Interviewer: The target is a lipoprotein from Pseudomonadota with a Yx(FWY)xxD motif, or possibly one domain of it.

Target sequence: MQLLRVSTALTALLLSTTVLAADAPPASSPLKSAHGVLVNSSGMTVYTYDKDAAGSGKSSCVETCARNWPPVTAGSAALAEPWSVVTREDGSKQLAHKGKPLYTFIKDKKEGDKTGDGVGGAWHVVTDPAR

Starting minibinder: VEELVEIVREYLRRRDLKKVIEYAEKARKEAKTEEEFMMLFKVLKEAMEKAKEWKNPDFGFETNSIMVKADDKYEELMKRIGKEPPQVFNF

What is the site like?

Designer: It is mostly loops, offering lysines, aromatic residues and a glycine-rich stretch, with a little helix alongside. All structures and outcomes here are computed predictions, not measurements.

Interviewer: Take p.Pro57Tyr/p.Gln87Arg. Binder Pro57, in the fourth helix, touches target Lys51, and loop residue Gln87 touches target Thr115. Is the predicted binding better or worse?

Designer: Far better, so this becomes the running best. Tyr57 lies against target Asp50, Lys51 and Ala122, while Arg87 only grazes Thr115. Binder Met48 and Lys52 gain contacts along the target's glycine-rich loop, though Phe91 leaves target Val119. The ring's broader surface may explain the gain, but both substitutions came together.

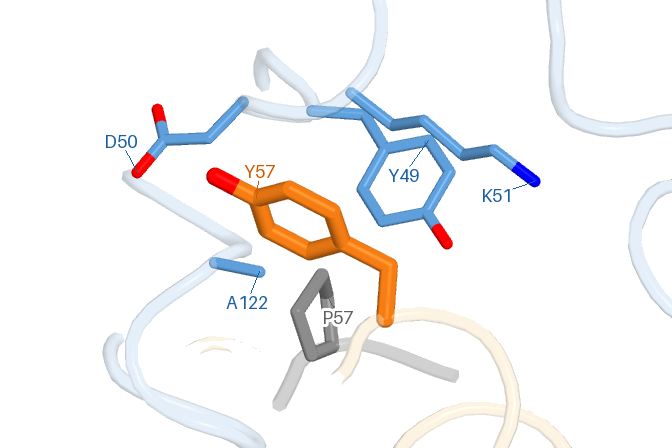
The p.Pro57Tyr substitution beside target Tyr49, Asp50, Lys51 and Ala122, with the old side chain gray, the new one orange and target residues blue. Only one of the repeated predictions is pictured each time, with dashes for its possible hydrogen bonds; the description keeps to bonds found in a majority of the models.

Interviewer: In the same helix, Phe61 rests against target Thr64 and Cys65. Is p.Phe61Asn modelled as tighter or looser?

Designer: Tighter, and it is carried forward. Asn61 still touches Cys65 and hydrogen-bonds to target Tyr49, so a small polar group may suit this spot. Binder Val68 gains target Ile106 and Phe91 regains Val119, while binder Asn64 loses its hydrogen bond to target Trp69.

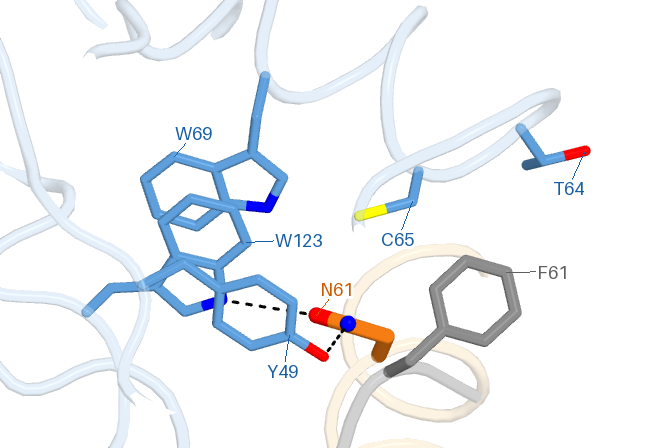
The p.Phe61Asn substitution with target Tyr49, Thr64, Cys65, Trp69 and Trp123.

Interviewer: Phe89, in the binder's tail, contacts target Phe105 and Lys107. Would p.Phe89Leu lose grip?

Designer: No, the predicted grip stays about the same, and Phe89 is retained. Leucine gives up those contacts and just brushes target Thr115, which suggests the ring is dispensable.

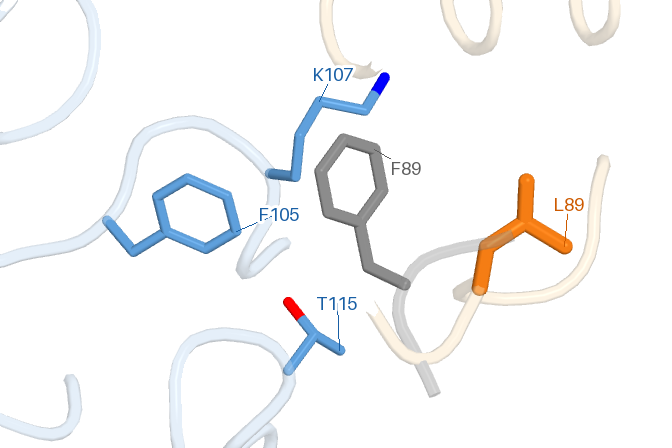
The p.Phe89Leu substitution with target Phe105, Lys107 and Thr115.

Interviewer: In the fourth helix, Asp58 forms a salt bridge with target Lys51, and Glu75 with target Lys107 and Lys109. What does p.Asp58Asn/p.Glu75Ile do to complex formation?

Designer: It is predicted to be disfavoured, so both acids stay. Asn58 hydrogen-bonds to Lys51, and Ile75 hardly reaches Lys107. Losing negative charge opposite the lysines is a plausible cause, though either substitution could be responsible.

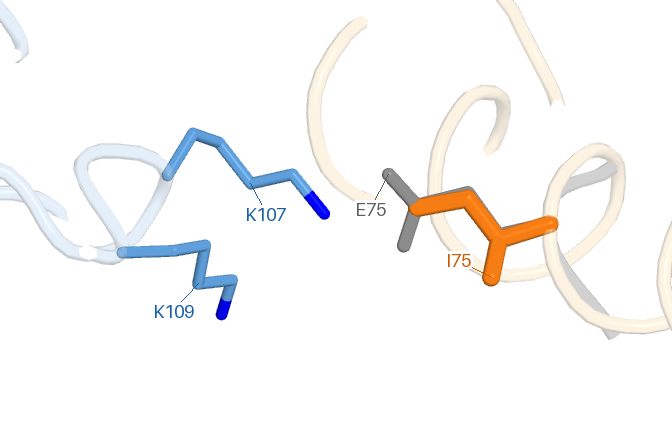
The p.Glu75Ile substitution with target Lys107 and Lys109.

Interviewer: Binder Asp72 pairs with target Lys107, and the terminal Phe91 touches target Val119. Is p.Asp72Asn/p.Phe91Leu an improvement or a regression?

Designer: Neither; it is predicted to be on par and is not kept. Asn72 hydrogen-bonds to Lys107, perhaps standing in for the salt bridge. Leu91 finds no lasting partner, apparently at little cost.

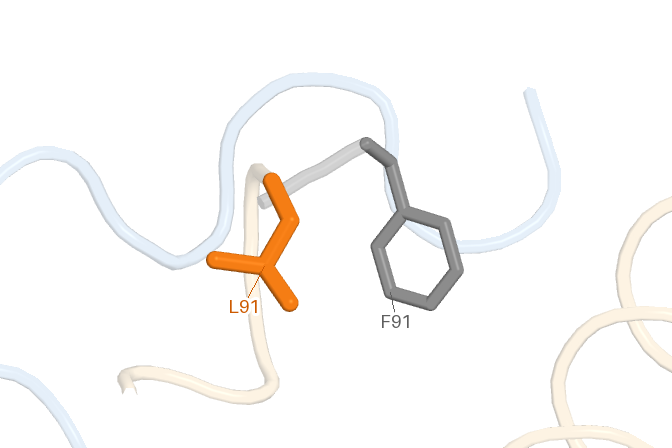
The p.Phe91Leu substitution, with the old binder laid onto the new pose and no target residue close enough to draw.

Interviewer: Binder Tyr57 now sits against target Tyr49, Asp50, Lys51 and Ala122. Is p.Tyr57Phe tighter or looser?

Designer: Its predicted affinity roughly matches the running best, which keeps tyrosine. Phenylalanine touches the same residues, so the hydroxyl seems to add little.

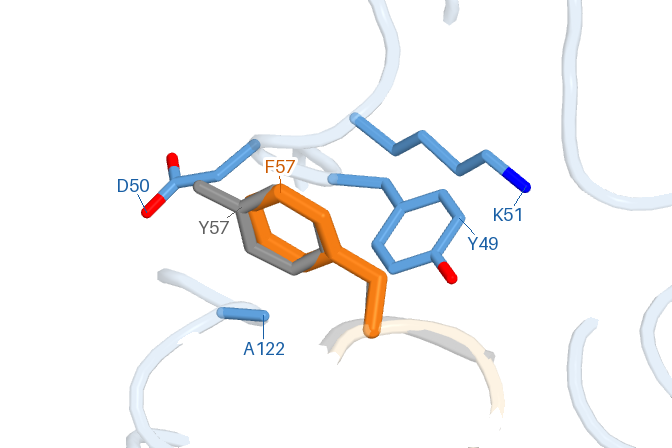
The p.Tyr57Phe substitution with target Tyr49, Asp50, Lys51 and Ala122.

Interviewer: Binder Asp71 and Asp72 both form salt bridges with target Lys107, and Asp71 also leans against it. Would p.Asp71Gly/p.Asp72Leu lose grip?

Designer: Yes, the modelled grip loosens greatly, and the variant is dropped. Gly71 scarcely meets Lys107, and Leu72 has no stable contact. Binder Glu75 also loses its bridge to that lysine, while Met48 leaves target Val119 and Phe89 leaves target Phe105. Stripping Lys107 of polar partners probably hurts, and glycine may also unsettle the helix.

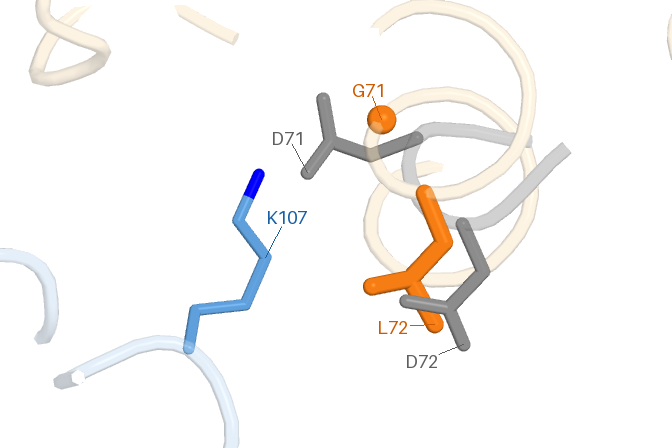
The p.Asp71Gly/p.Asp72Leu substitutions with target Lys107.

Interviewer: What about complex formation with p.Glu75Lys/p.Phe89Leu? Binder Glu75 pairs with target Lys107 and Lys109, and Phe89 touches target Phe105 and Lys107.

Designer: It is predicted to be essentially unaffected, so the running best stands. Lys75 puts a positive charge near Lys107, and Leu89 disengages. Binder Phe91 moves from target Val119 to Phe105 and Lys107, possibly compensating, while binder Val68 loses target Ile106. The tolerated charge reversal hints that Asp58 mattered more in the earlier pair.

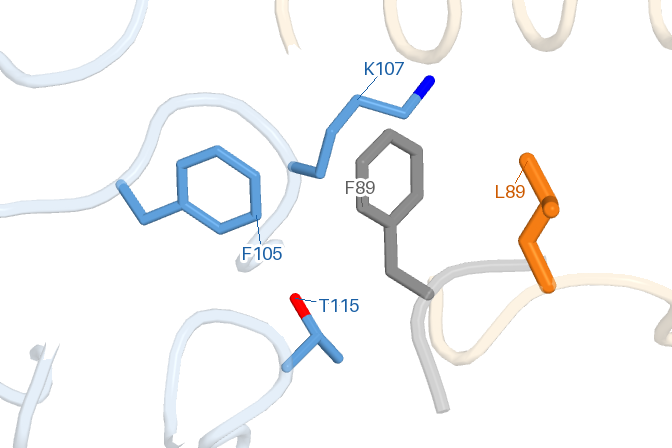
The p.Phe89Leu substitution with target Phe105, Lys107 and Thr115.

Interviewer: Consider p.Tyr57Gln/p.Phe89Met. The binder's tyrosine covers target Tyr49, Asp50, Lys51 and Ala122, and its phenylalanine meets target Phe105 and Lys107. Improvement or regression?

Designer: A large predicted regression, and it is discarded. Gln57 loses Tyr49 but keeps the others and hydrogen-bonds to the Lys51 backbone. Met89 preserves the phenylalanine's contacts. Since leucine is tolerated at 89, losing the ring at 57 is the likelier cause.

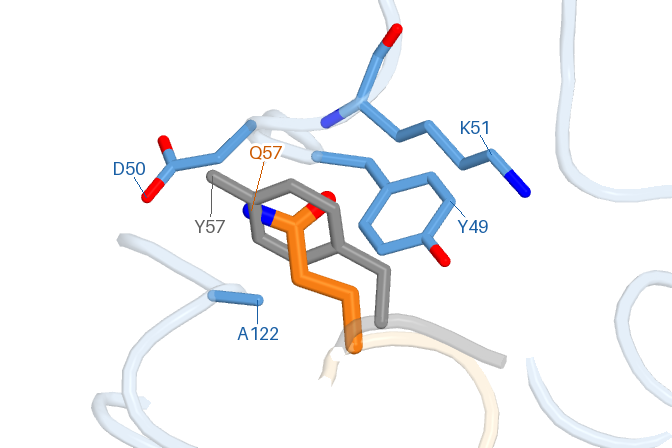
The p.Tyr57Gln substitution with target Tyr49, Asp50, Lys51 and Ala122.

Interviewer: Lys52, in the binder's third helix, lies along target Gly120 and Gly121, while Asp72 bridges to target Lys107. Is p.Lys52Arg/p.Asp72Thr tighter or looser?

Designer: Neither, by prediction, and it is not adopted. Arg52 covers the same glycines, and Thr72 hydrogen-bonds to Lys107. Again, a neutral polar residue seems adequate at 72.

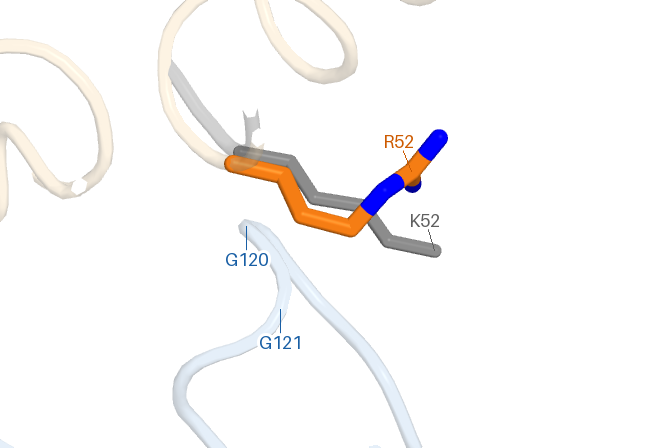
The p.Lys52Arg substitution with target Gly120 and Gly121.

Interviewer: Binder Ala51 skims target Gly120, and binder Val68 nestles among target Asn68, Phe105, Ile106 and Lys107. Would p.Ala51Gln/p.Val68Ala lose grip?

Designer: Yes, it is expected to loosen, so neither is kept. Gln51 settles against Gly120 as binder Met48 loses that contact, and Ala68 reaches only Lys107. Alanine probably leaves this largely nonpolar patch underfilled, though the glutamine may contribute.

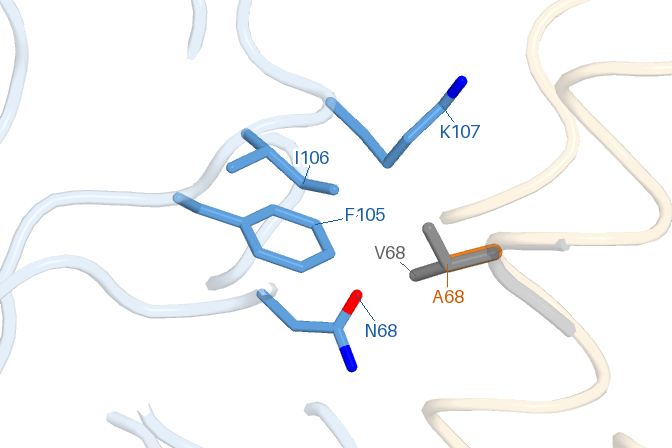
The p.Val68Ala substitution with target Asn68, Phe105, Ile106 and Lys107.

Interviewer: Binder Asp71 touches and charge-pairs with target Lys107, and Phe91 touches target Val119. How does p.Asp71Gln/p.Phe91Ser affect complex formation?

Designer: It is predicted to make little difference, leaving the running best in place. Gln71 stays against Lys107 without a salt bridge, and Ser91 makes no persistent contact. The neighbouring acids may be enough for that lysine.

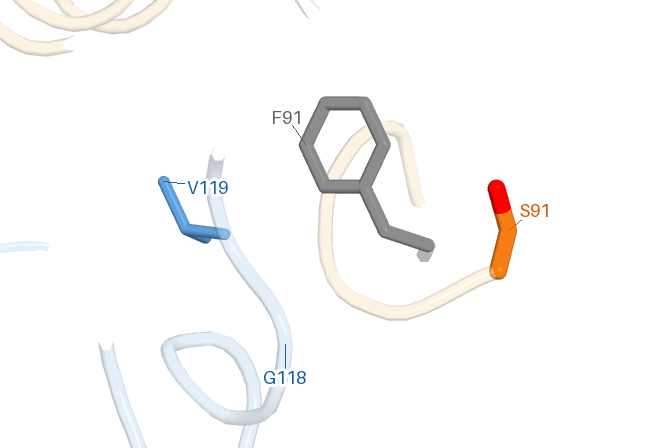
The p.Phe91Ser substitution with target Gly118 and Val119.

Interviewer: With p.Asp72Glu/p.Phe89Asn, the binder residues replaced are an acid bridging to target Lys107 and a ring touching target Phe105 and Lys107. Improvement or regression?

Designer: A predicted regression, and it is set aside. Glu72 only grazes Lys107, and Asn89 only grazes target Thr115. The longer acid may be poorly placed, or 89 may prefer a nonpolar residue; this pair cannot separate the two.

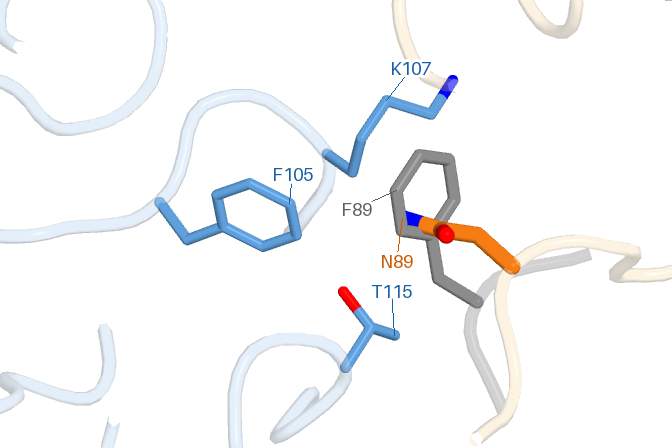
The p.Phe89Asn substitution with target Phe105, Lys107 and Thr115.

Interviewer: Ser65, in the binder's fourth helix, hydrogen-bonds to target Asn68. Binder Arg87 now forms a salt bridge with target Asp113 but sits near target Lys110. Is p.Ser65Asn/p.Arg87Glu tighter or looser?

Designer: Tighter in the prediction, making it the running best. Asn65 keeps the hydrogen bond and adds contact with target Thr64, while Glu87 rests on target Thr115. The added contact, relief of repulsion from Lys110, or both could account for it.

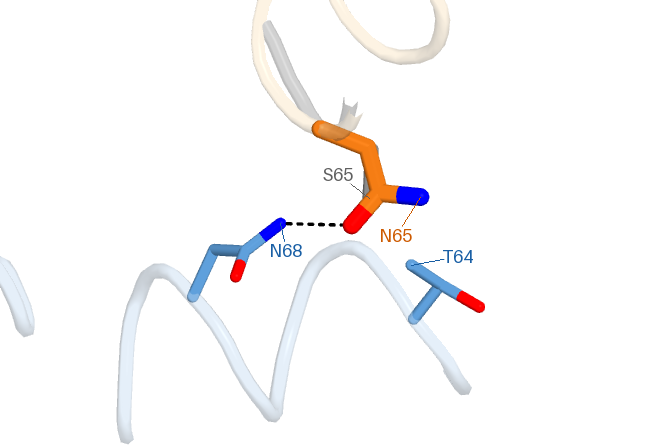
The p.Ser65Asn substitution with target Thr64 and Asn68.

Interviewer: Binder Tyr57 still contacts target Tyr49, Asp50, Lys51 and Ala122, and Phe91 meets target Gly118 and Val119. Would p.Tyr57His/p.Phe91Met lose grip?

Designer: Yes, the computed grip weakens, so both are rejected. His57 keeps the same neighbours, Met91 has no consistent partner, and binder Asn90 picks up target Thr115. The contacts alone don't explain the decline. Since other replacements at 91 are tolerated, histidine's smaller, more polar ring is the likelier cause.

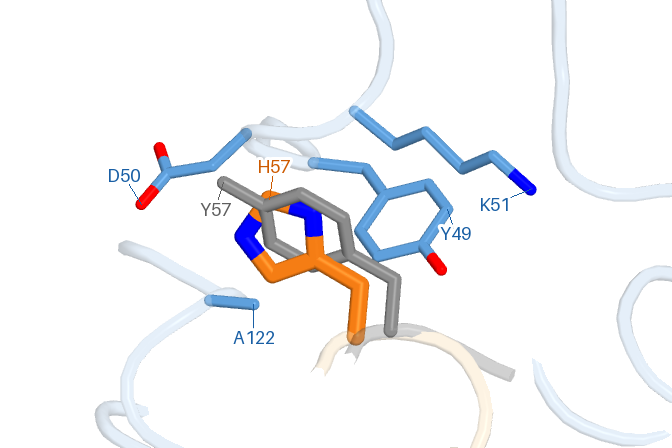
The p.Tyr57His substitution with target Tyr49, Asp50, Lys51 and Ala122.

Interviewer: Binder Glu87 touches target Thr115. What does p.Glu87Gly do to complex formation?

Designer: It is predicted to leave it much the same, and Glu87 stays. Glycine loses the contact, so the earlier gain probably came from Asn65 or from removing arginine, rather than from glutamate itself.

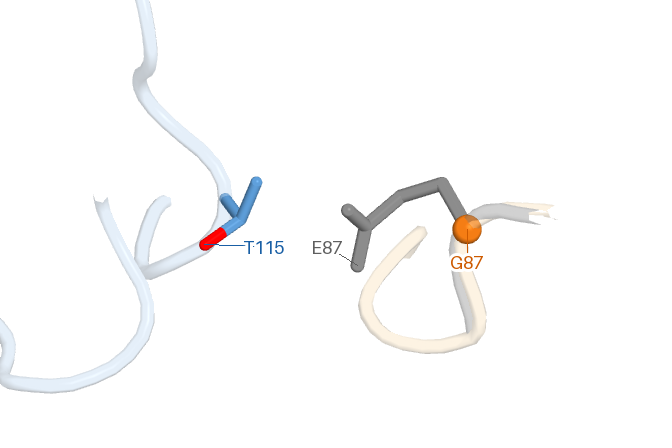
The p.Glu87Gly substitution with target Thr115.

Interviewer: Binder Val68 contacts target Asn68, Phe105, Ile106 and Lys107. Is p.Val68Ile an improvement or a regression?

Designer: Neither; predicted binding is level, and valine remains. Isoleucine meets the same residues, suggesting room for its extra carbon but no reward for it.

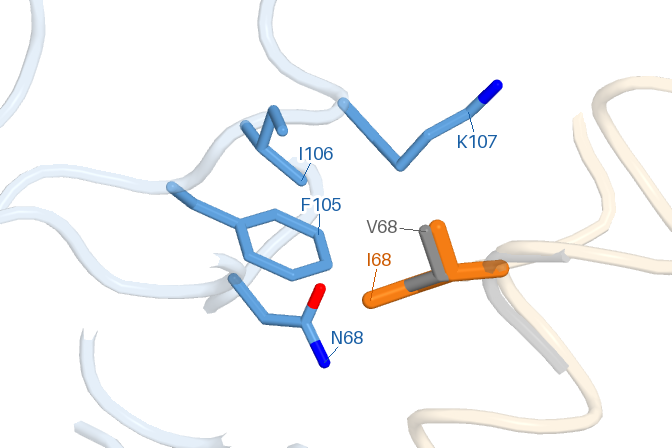
The p.Val68Ile substitution with target Asn68, Phe105, Ile106 and Lys107.

Interviewer: Which design is best overall?

Designer: The one carrying p.Pro57Tyr/p.Phe61Asn/p.Ser65Asn/p.Gln87Glu. It is predicted to bind far better than the start, with a confidently modelled interface.

Final sequence: VEELVEIVREYLRRRDLKKVIEYAEKARKEAKTEEEFMMLFKVLKEAMEKAKEWKNYDFGNETNNIMVKADDKYEELMKRIGKEPPEVFNF

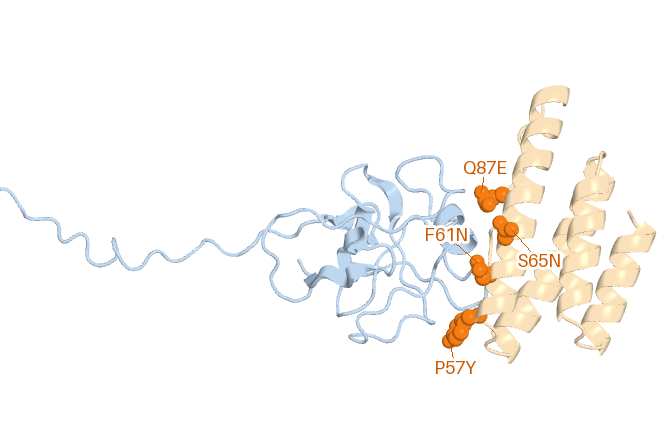
The whole final complex, with the target pale blue, the binder pale orange and side chains that differ from the start as orange spheres.

Interviewer: What does this target want from a binder?

Designer: The predictions favour an interface carried by the binder's fourth helix, with Met48 and Lys52 of the third along the target's glycine-rich loop. Position 57 suits tyrosine or phenylalanine, beside target Tyr49 and Lys51, and 68 suits valine or isoleucine against target Phe105 and Ile106. Asparagine is favoured over phenylalanine at 61, although its hydrogen bond to Tyr49 is absent from the final model. Asparagine also fits at 65, next to target Thr64 and Asn68.

They also favour an acid at 58 facing target Lys51, and acidic or polar residues at 71, 72 and 75 around target Lys107, where no single charge looks essential. The tail is more forgiving, especially at 91. The things to avoid, all inferred from paired substitutions, are glutamine or histidine at 57, alanine at 68, glutamate at 72 with asparagine at 89, and removing the acids at both 58 and 75 or both 71 and 72.